Greasy patch, charged rim: a minibinder against UPF0200 protein GPW16_03795

The target is the archaeal UPF0200 protein GPW16_03795, and the binder is a 74-residue minibinder. The site poses a mixed chemical problem. Greasy side chains on its strands and helices favor a water-shunning partner, while acids, bases and exposed backbone close by call for charge or hydrogen bonds. A binder has to satisfy both.

Target sequence: MIVLLVGMPGSGKEEFKKVAMELGWEVVSMGDVVRNYTTSLGLELNEKNVGSVASSERETKGMDIWARRTLEKIKNKKTVVDGIRNREEVEFFKKNLGEKLVLVAILSSEKTRFQRIINRGRLDDVKNIEEFEERDRRELSWGLGNVISKSDYFIVNEGTLEEFKEKVRSFLNSLKDC

Starting binder sequence: MSEFEERLERAFEYFKRMVVLILAGDKEGLKEVEKEFERYIAESIKKLNDEEKDEFKERVRYYKSMLEELKKGR

Folding the sequences together gives this model.
Amino acid sequence: MIVLLVGMPGSGKEEFKKVAMELGWEVVSMGDVVRNYTTSLGLELNEKNVGSVASSERETKGMDIWARRTLEKIKNKKTVVDGIRNREEVEFFKKNLGEKLVLVAILSSEKTRFQRIINRGRLDDVKNIEEFEERDRRELSWGLGNVISKSDYFIVNEGTLEEFKEKVRSFLNSLKDC
Amino acid sequence: MSEFEERLERAFEYFKRMVVLILAGDKEGLKEVEKEFERYIAESIKKLNDEEKDEFKERVRYYKSMLEELKKGR
């Protein structure tokens, strides 16, 4: 089973991935695929270069180019794929993996995610909840909202870390090995 | 597709619509969809047999539990 993992910033994707690895799942990041490709072009790894390469490749080779390249990196039947950004990427995986694919969204309220982000570190560009809410609305309306609405499963992360970890274990153990 | 399967599928679509509205902070839109969902639940209960009703209600309860958890941030 291949699991496409989505969620807004601060929703708990890192914790999901950690539990998955503990249960013997491989984790593949589309972001790492983009970074590795950027390095292969001889470019310095920084946010500007990685973003430019990501965008340029989507424009010239298709909106699903990174999904295509990521599929090649999947070596294990039990794989979590992180970094999905748009509906074309989801459609590519569905078309190529069919019944072997599930899309799971990790859900947390805006307030909870804001609190986690503040507590983890300093967010100089997000100083109040109104600014955070505006960014959330933009991300939902662009691509991430569409991906969330296409999810097969949902895991709500509003309680304790232990409660969330148990939900993730239960979810992953419920999937057929196919 | 059986009527039961169609009704479960549509209940899931209602759930997904409400999730998006909660994440977007659209309280008025959410209230409208919640009203539609309650009417849909009532209609479905009238059309399903006893075994199907029990499973449908349990699925709806599960969806409502997730929505409540998400709305309260608890």

On the target, L107, L140, I148, F154 and V156 supply the grease; E110, E133, D152 and E158 are acidic, and R113 and K150 basic. The starting binder meets them mainly with helix 1 (F12, F15, K16, V19, L23) and helix 3 (M66, E69, L70). Everything here is computed: a structure prediction model's interface score, not a laboratory measurement, sorts the better variants from the worse. Each variant is built on the best design so far, and whether any of them truly binds is unknown.

1. Q: On helix 1, F12 rests against the target's D152 and F154, and K16 lies along F154. What happens with F12->H + K16->E?

A: The variant ranks far worse, so the starting design stays the best design so far. The model settles on no reliable placement, leaving no new contacts to read. A likely reason is that the pair gives up a greasy ring and reverses a charge close to the acidic D152, though the two effects can't be separated.

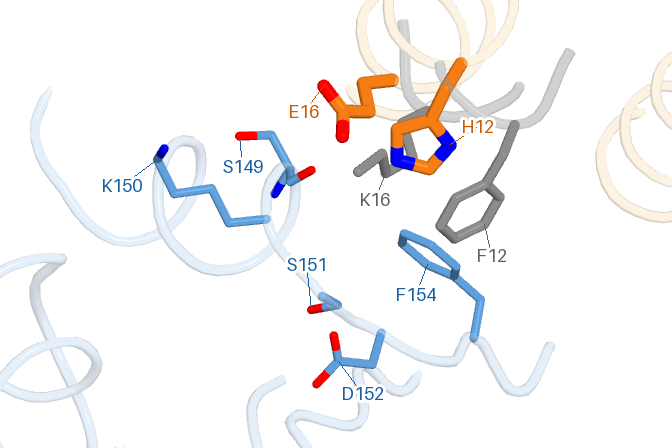
Close-up of K16->E and F12->H, with the old side chains gray, the new ones orange and target residues including D152 and F154 blue. Dashes in these pictures mark polar contacts in a single prediction; the text counts only contacts that most of the models share.

2. Q: K16 touches F154, while R74, in the loop at the binder's end, only grazes the target's E158, G159 and E163. What does K16->R + R74->Q do?

A: This variant ranks better and becomes the best design so far. R16 keeps the contact with F154, adds S149, and its side chain hydrogen-bonds to the backbone of S151. Q74 moves to E110, bonding to that residue's backbone. Arginine probably helps by keeping the positive charge while offering more hydrogen bonding, but the swaps came together and share the credit.

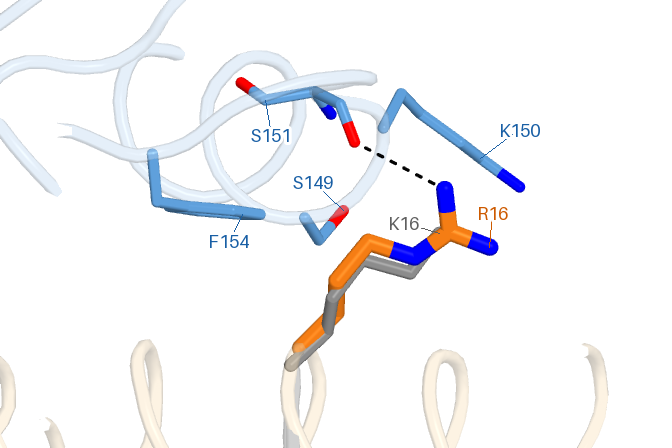
Close-up of K16->R beside the target's S149, S151 and F154.

3. Q: F12 still sits on D152 and F154, and A24, further along helix 1, just reaches L140. How does F12->M + A24->I fare?

A: It ranks worse, and the best design so far is unchanged. I24 does gain a firm contact with L140, but M12 merely skims S151 and D152 and loses F154, and the binder's V20 lets go of I148. Methionine is greasy but not aromatic, which may be why it replaces phenylalanine poorly here; the paired swap leaves that open.

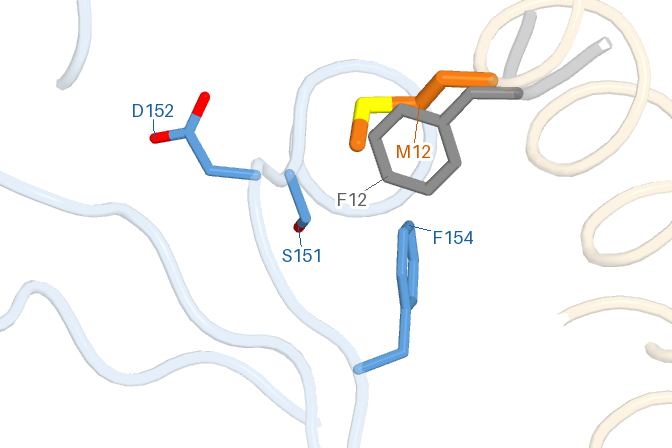
Close-up of F12->M near the target's S151, D152 and F154.

4. Q: R16 now holds S149, F154 and the backbone of S151, and its helix 1 neighbor V20 covers I148 and S149. What follows from R16->F + V20->H?

A: The variant ranks far worse and is dropped. No dependable pose emerges, so the contacts can't explain the fall. One inference is that the pair puts the wrong character in both places: grease where a charged, hydrogen-bonding chain had been, and a polar ring against I148.

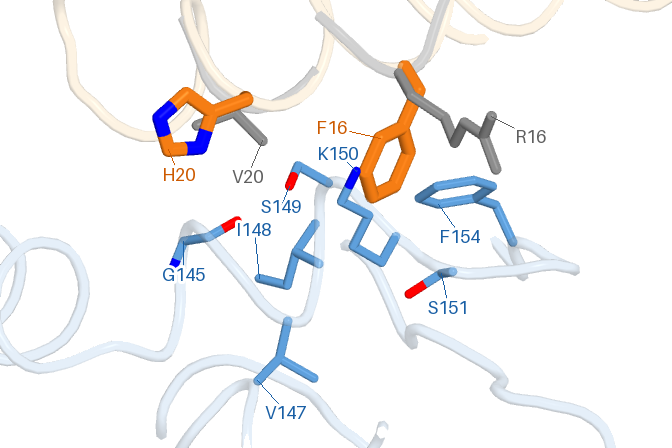
Close-up of R16->F and V20->H, laid onto the earlier design's pose, with the target's I148, S149, S151 and F154.

5. Q: V19 on helix 1 and L70 on helix 3 both touch L107, and L70 also reaches S108. What if they become larger, with V19->L + L70->W?

A: Again the rank is far worse, and the best design so far stands. The predicted arrangement is too uncertain to yield contacts. Both swaps add bulk around the same target residue, so crowding at L107 is a fair guess, but no more than that.

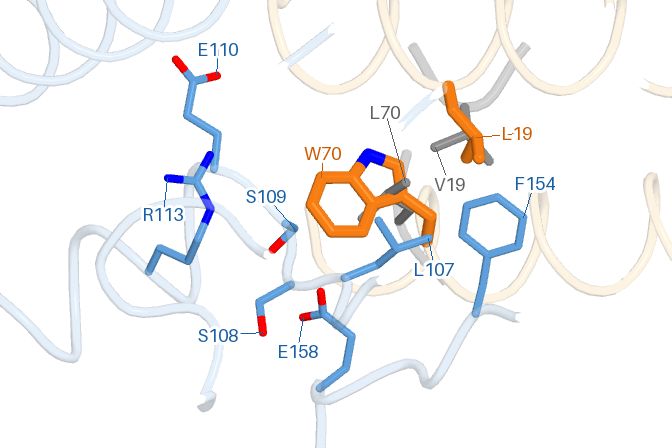
Close-up of L70->W and V19->L around the target's L107, S108 and S109.

6. Q: R16 makes its contacts with S149, S151 and F154, while G73, near the end of helix 3, pairs backbone to backbone with K111. What does R16->Q + G73->S do?

A: It ranks far worse, and R16 and G73 are kept. The interface is not placed with any certainty. Glutamine can still hydrogen-bond but carries no charge, so the lost positive charge may matter; the change at G73 could equally be to blame.

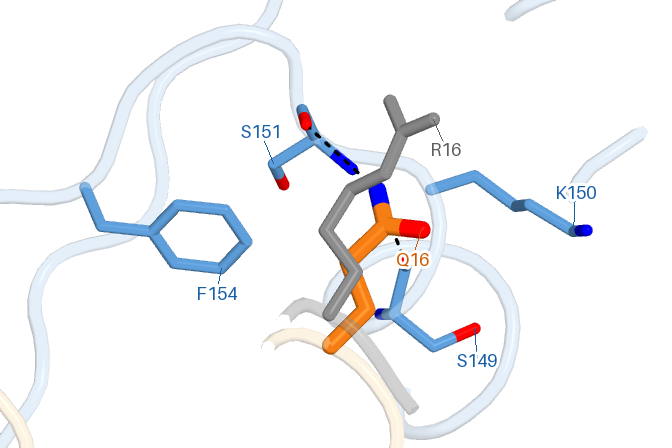
Close-up of R16->Q beside the target's S149, K150, S151 and F154.

7. Q: On helix 3, Y62 has no lasting contact with the target, and E69 lies against V156 and the acidic E158. How does Y62->E + E69->Q rank?

A: Better, and it becomes the best design so far. Q69 keeps V156 and no longer leans on E158, while E62 touches nothing steadily, just like the tyrosine before it. Removing a negative charge beside E158 plausibly eases repulsion, although the part played by Y62->E remains unknown.

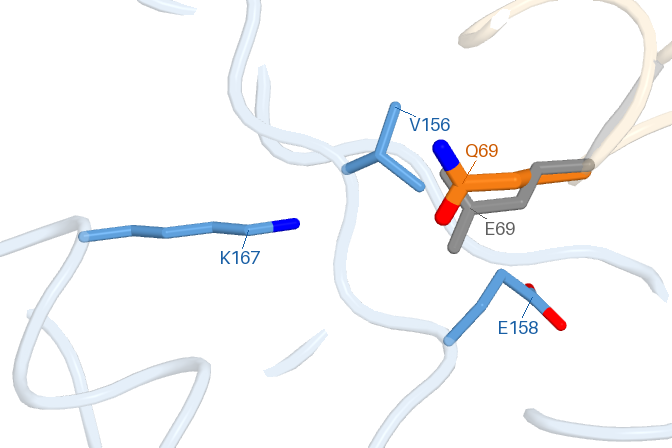
Close-up of E69->Q with the target's V156, E158 and K167.

8. Q: G25 sits in the loop after helix 1 and makes no steady contact. What does the single swap G25->K bring?

A: The variant ranks better and is carried forward as the best design so far. K25 lies along E110 and forms salt bridges with both E110 and E133. Here the swap stands alone, so it earns the credit: a positive chain probably suits two acids that had no partner at this position.

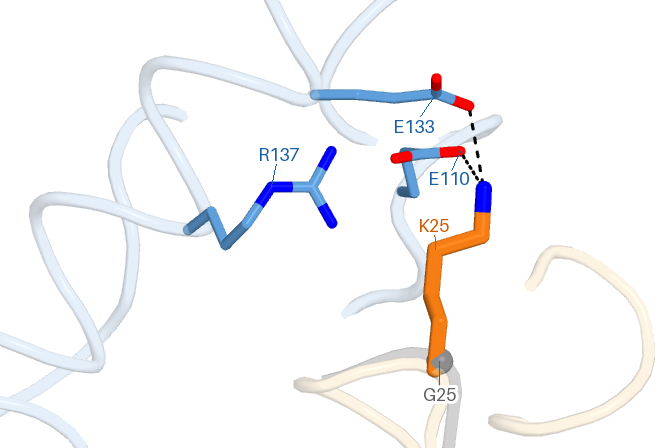
Close-up of G25->K with the target's E110, E133 and R137.

9. Q: L23, on helix 1, nestles against L140 and I148. What happens with L23->N alone?

A: It ranks far worse, and L23 stays. The model can't commit to a pose. Asparagine is polar and poorly matched to two greasy neighbors, which is the likely reason.

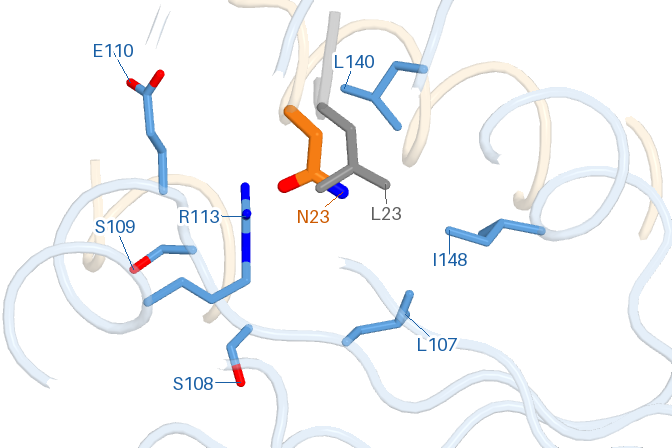
Close-up of L23->N near the target's L107, L140 and I148.

10. Q: The same L23, with its contacts to L140 and I148, can instead be made large and aromatic. What does L23->W do?

A: This too ranks far worse, but now with contacts to inspect. W23 reaches M8, L107 and I148 and gives up L140. Greasy character alone is evidently not enough; tryptophan's size may be the trouble.

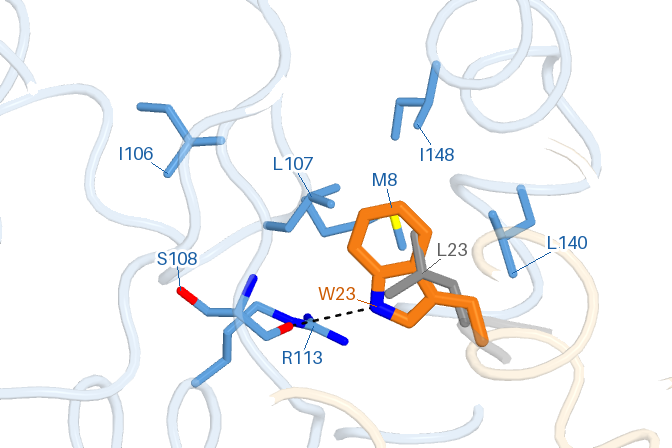
Close-up of L23->W with the target's M8, L107, L140 and I148.

11. Q: R16 bonds to the backbone of S151 and touches F154; L23 covers L140 and I148. How does R16->V + L23->V compare?

A: Far worse, so both residues are retained. No trustworthy pose comes out. Valine has neither arginine's charge nor leucine's length, and either loss could contribute.

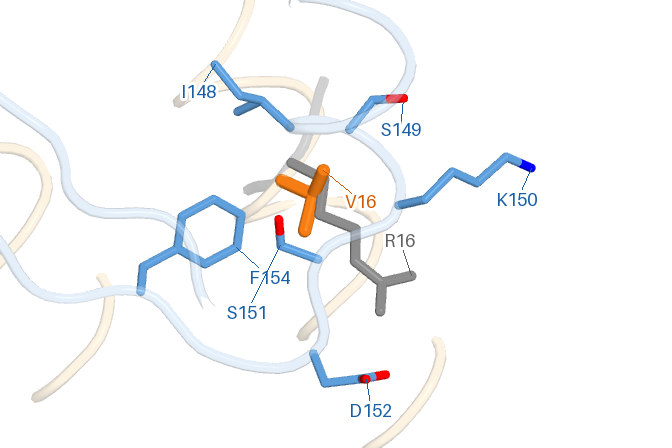
Close-up of R16->V with the target's I148, S149, S151 and F154.

12. Q: V19 meets L107, and Q69 meets V156. What follows from V19->L + Q69->A?

A: The variant ranks far worse, even though L19 holds L107 and adds I148 and F154. A69 only brushes V156 and E158. Alanine's short side chain may cost the hold on V156, but that seems a small loss for so large a drop, and the contacts don't fully account for it.

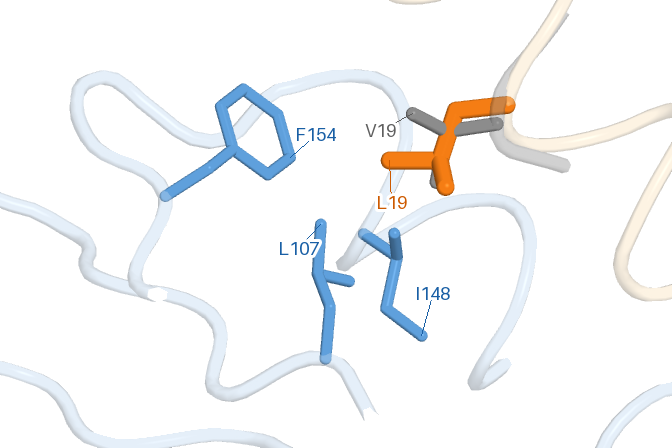
Close-up of V19->L with the target's L107, I148 and F154.

13. Q: F15, on helix 1, lies on F154, and K25 bridges E110 and E133. What does F15->H + K25->R do?

A: It ranks worse, and the best design so far holds. H15 still touches F154, and R25 keeps both salt bridges but not the closer contact along E110. V19 gains F154, while Q74 loses its contact with E110. Histidine is the more polar ring, which may weaken the match to F154, yet the blame can't be divided.

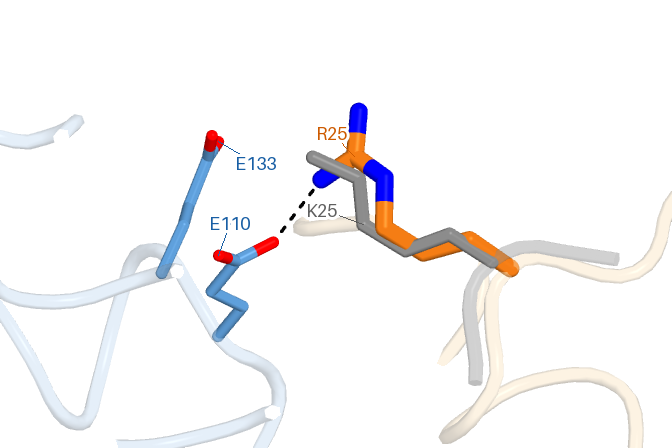
Close-up of K25->R with the target's E110 and E133.

14. Q: L23 is again on L140 and I148, and D54, on helix 3, has no steady contact. How does L23->Y + D54->R rank?

A: Worse, and neither swap is kept. Y23 actually touches more: M8, L107, L140 and I148, plus a hydrogen bond to the backbone of S108. R54 reaches nothing steadily. The contacts alone don't explain the result.

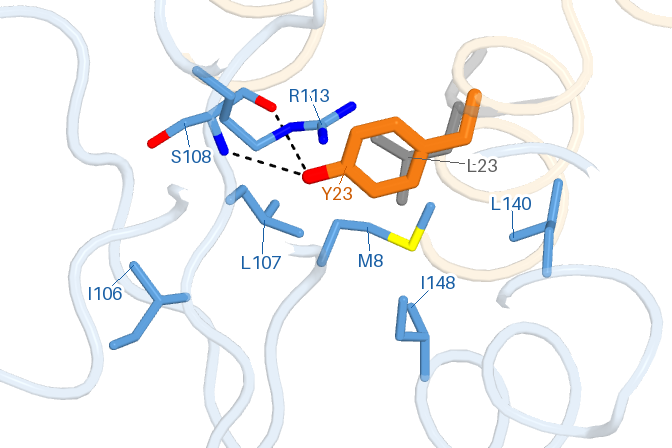
Close-up of L23->Y with the target's M8, L107, S108, L140 and I148.

15. Q: F15 covers F154, and L70 covers L107, S108 and S109. What if they change by F15->W + L70->Q?

A: The rank is far worse, and the best design so far is untouched. The binder's placement becomes unclear. Glutamine brings polarity to greasy L107, and tryptophan brings extra size at F154; either might be at fault.

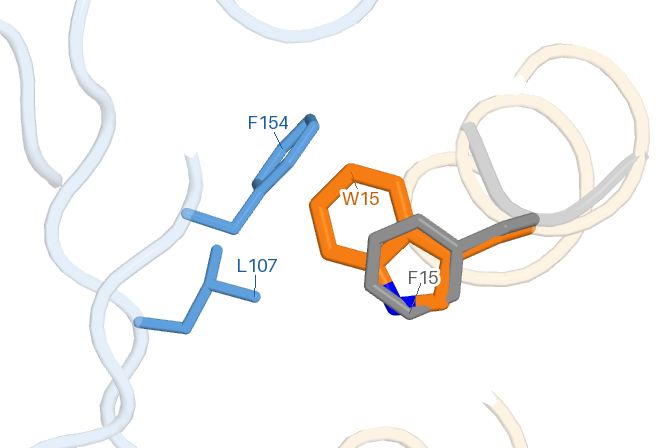
Close-up of F15->W, laid onto the earlier design's pose, with the target's L107 and F154.

16. Q: R16 still bonds to S151's backbone and touches F154, with L23 on L140 and I148. What does R16->L + L23->F give?

A: It ranks far worse and is set aside, with no pose firm enough to interpret. Leucine removes the charge at 16, and phenylalanine adds a bulky ring at 23, so both are plausible causes.

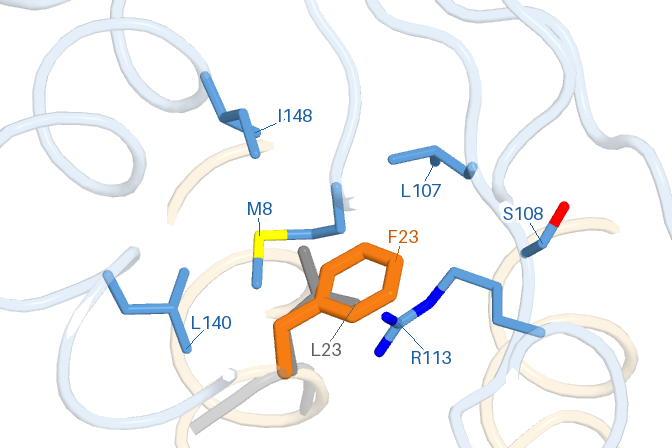
Close-up of L23->F, laid onto the earlier design's pose, with the target's M8, L107, L140 and I148.

The best design overall is therefore the one reached with G25->K. It also carries K16->R, R74->Q, Y62->E and E69->Q, and it ranks far better than the start.

Final binder sequence: MSEFEERLERAFEYFRRMVVLILAKDKEGLKEVEKEFERYIAESIKKLNDEEKDEFKERVREYKSMLEQLKKGQ

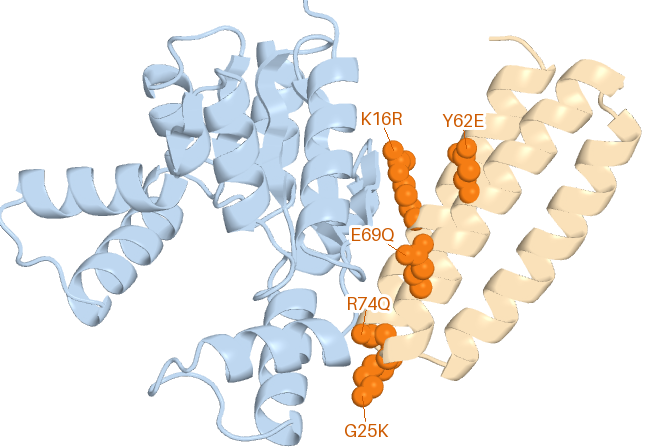
The whole final complex, with the target pale blue, the binder pale orange and the side chains that differ from the start as orange spheres.

What this target wants from a binder, as far as the predictions favor anything, is grease at the center and well-placed charge at the edge. Position 23 is the clearest greasy case: leucine suits L140 and I148, while asparagine and tryptophan each fail alone, and valine, phenylalanine and tyrosine rank lower in pairs. Phenylalanine is favored at 12 and 15, valine at 19 and leucine at 70, though every alternative there was tried alongside another swap.

Position 16 favors a long, positive chain, arginine above all, near S151 and F154; acidic, neutral polar and greasy replacements all sit in variants that rank far worse, but never alone. Position 25 favors lysine facing E110 and E133, the one gain that a single swap isolates. At 69, glutamine beside V156 and E158 looks preferable to glutamate, with some doubt, since Y62 changed too. Q74 and G73, which meet E110 and K111, are worth keeping on similarly shared evidence.

The things to avoid are polar groups against the greasy patch, added bulk at 23, and negative charge near D152 or E158. Extra contacts are no guarantee either: W23, Y23 and L19 all gain some in variants that rank lower.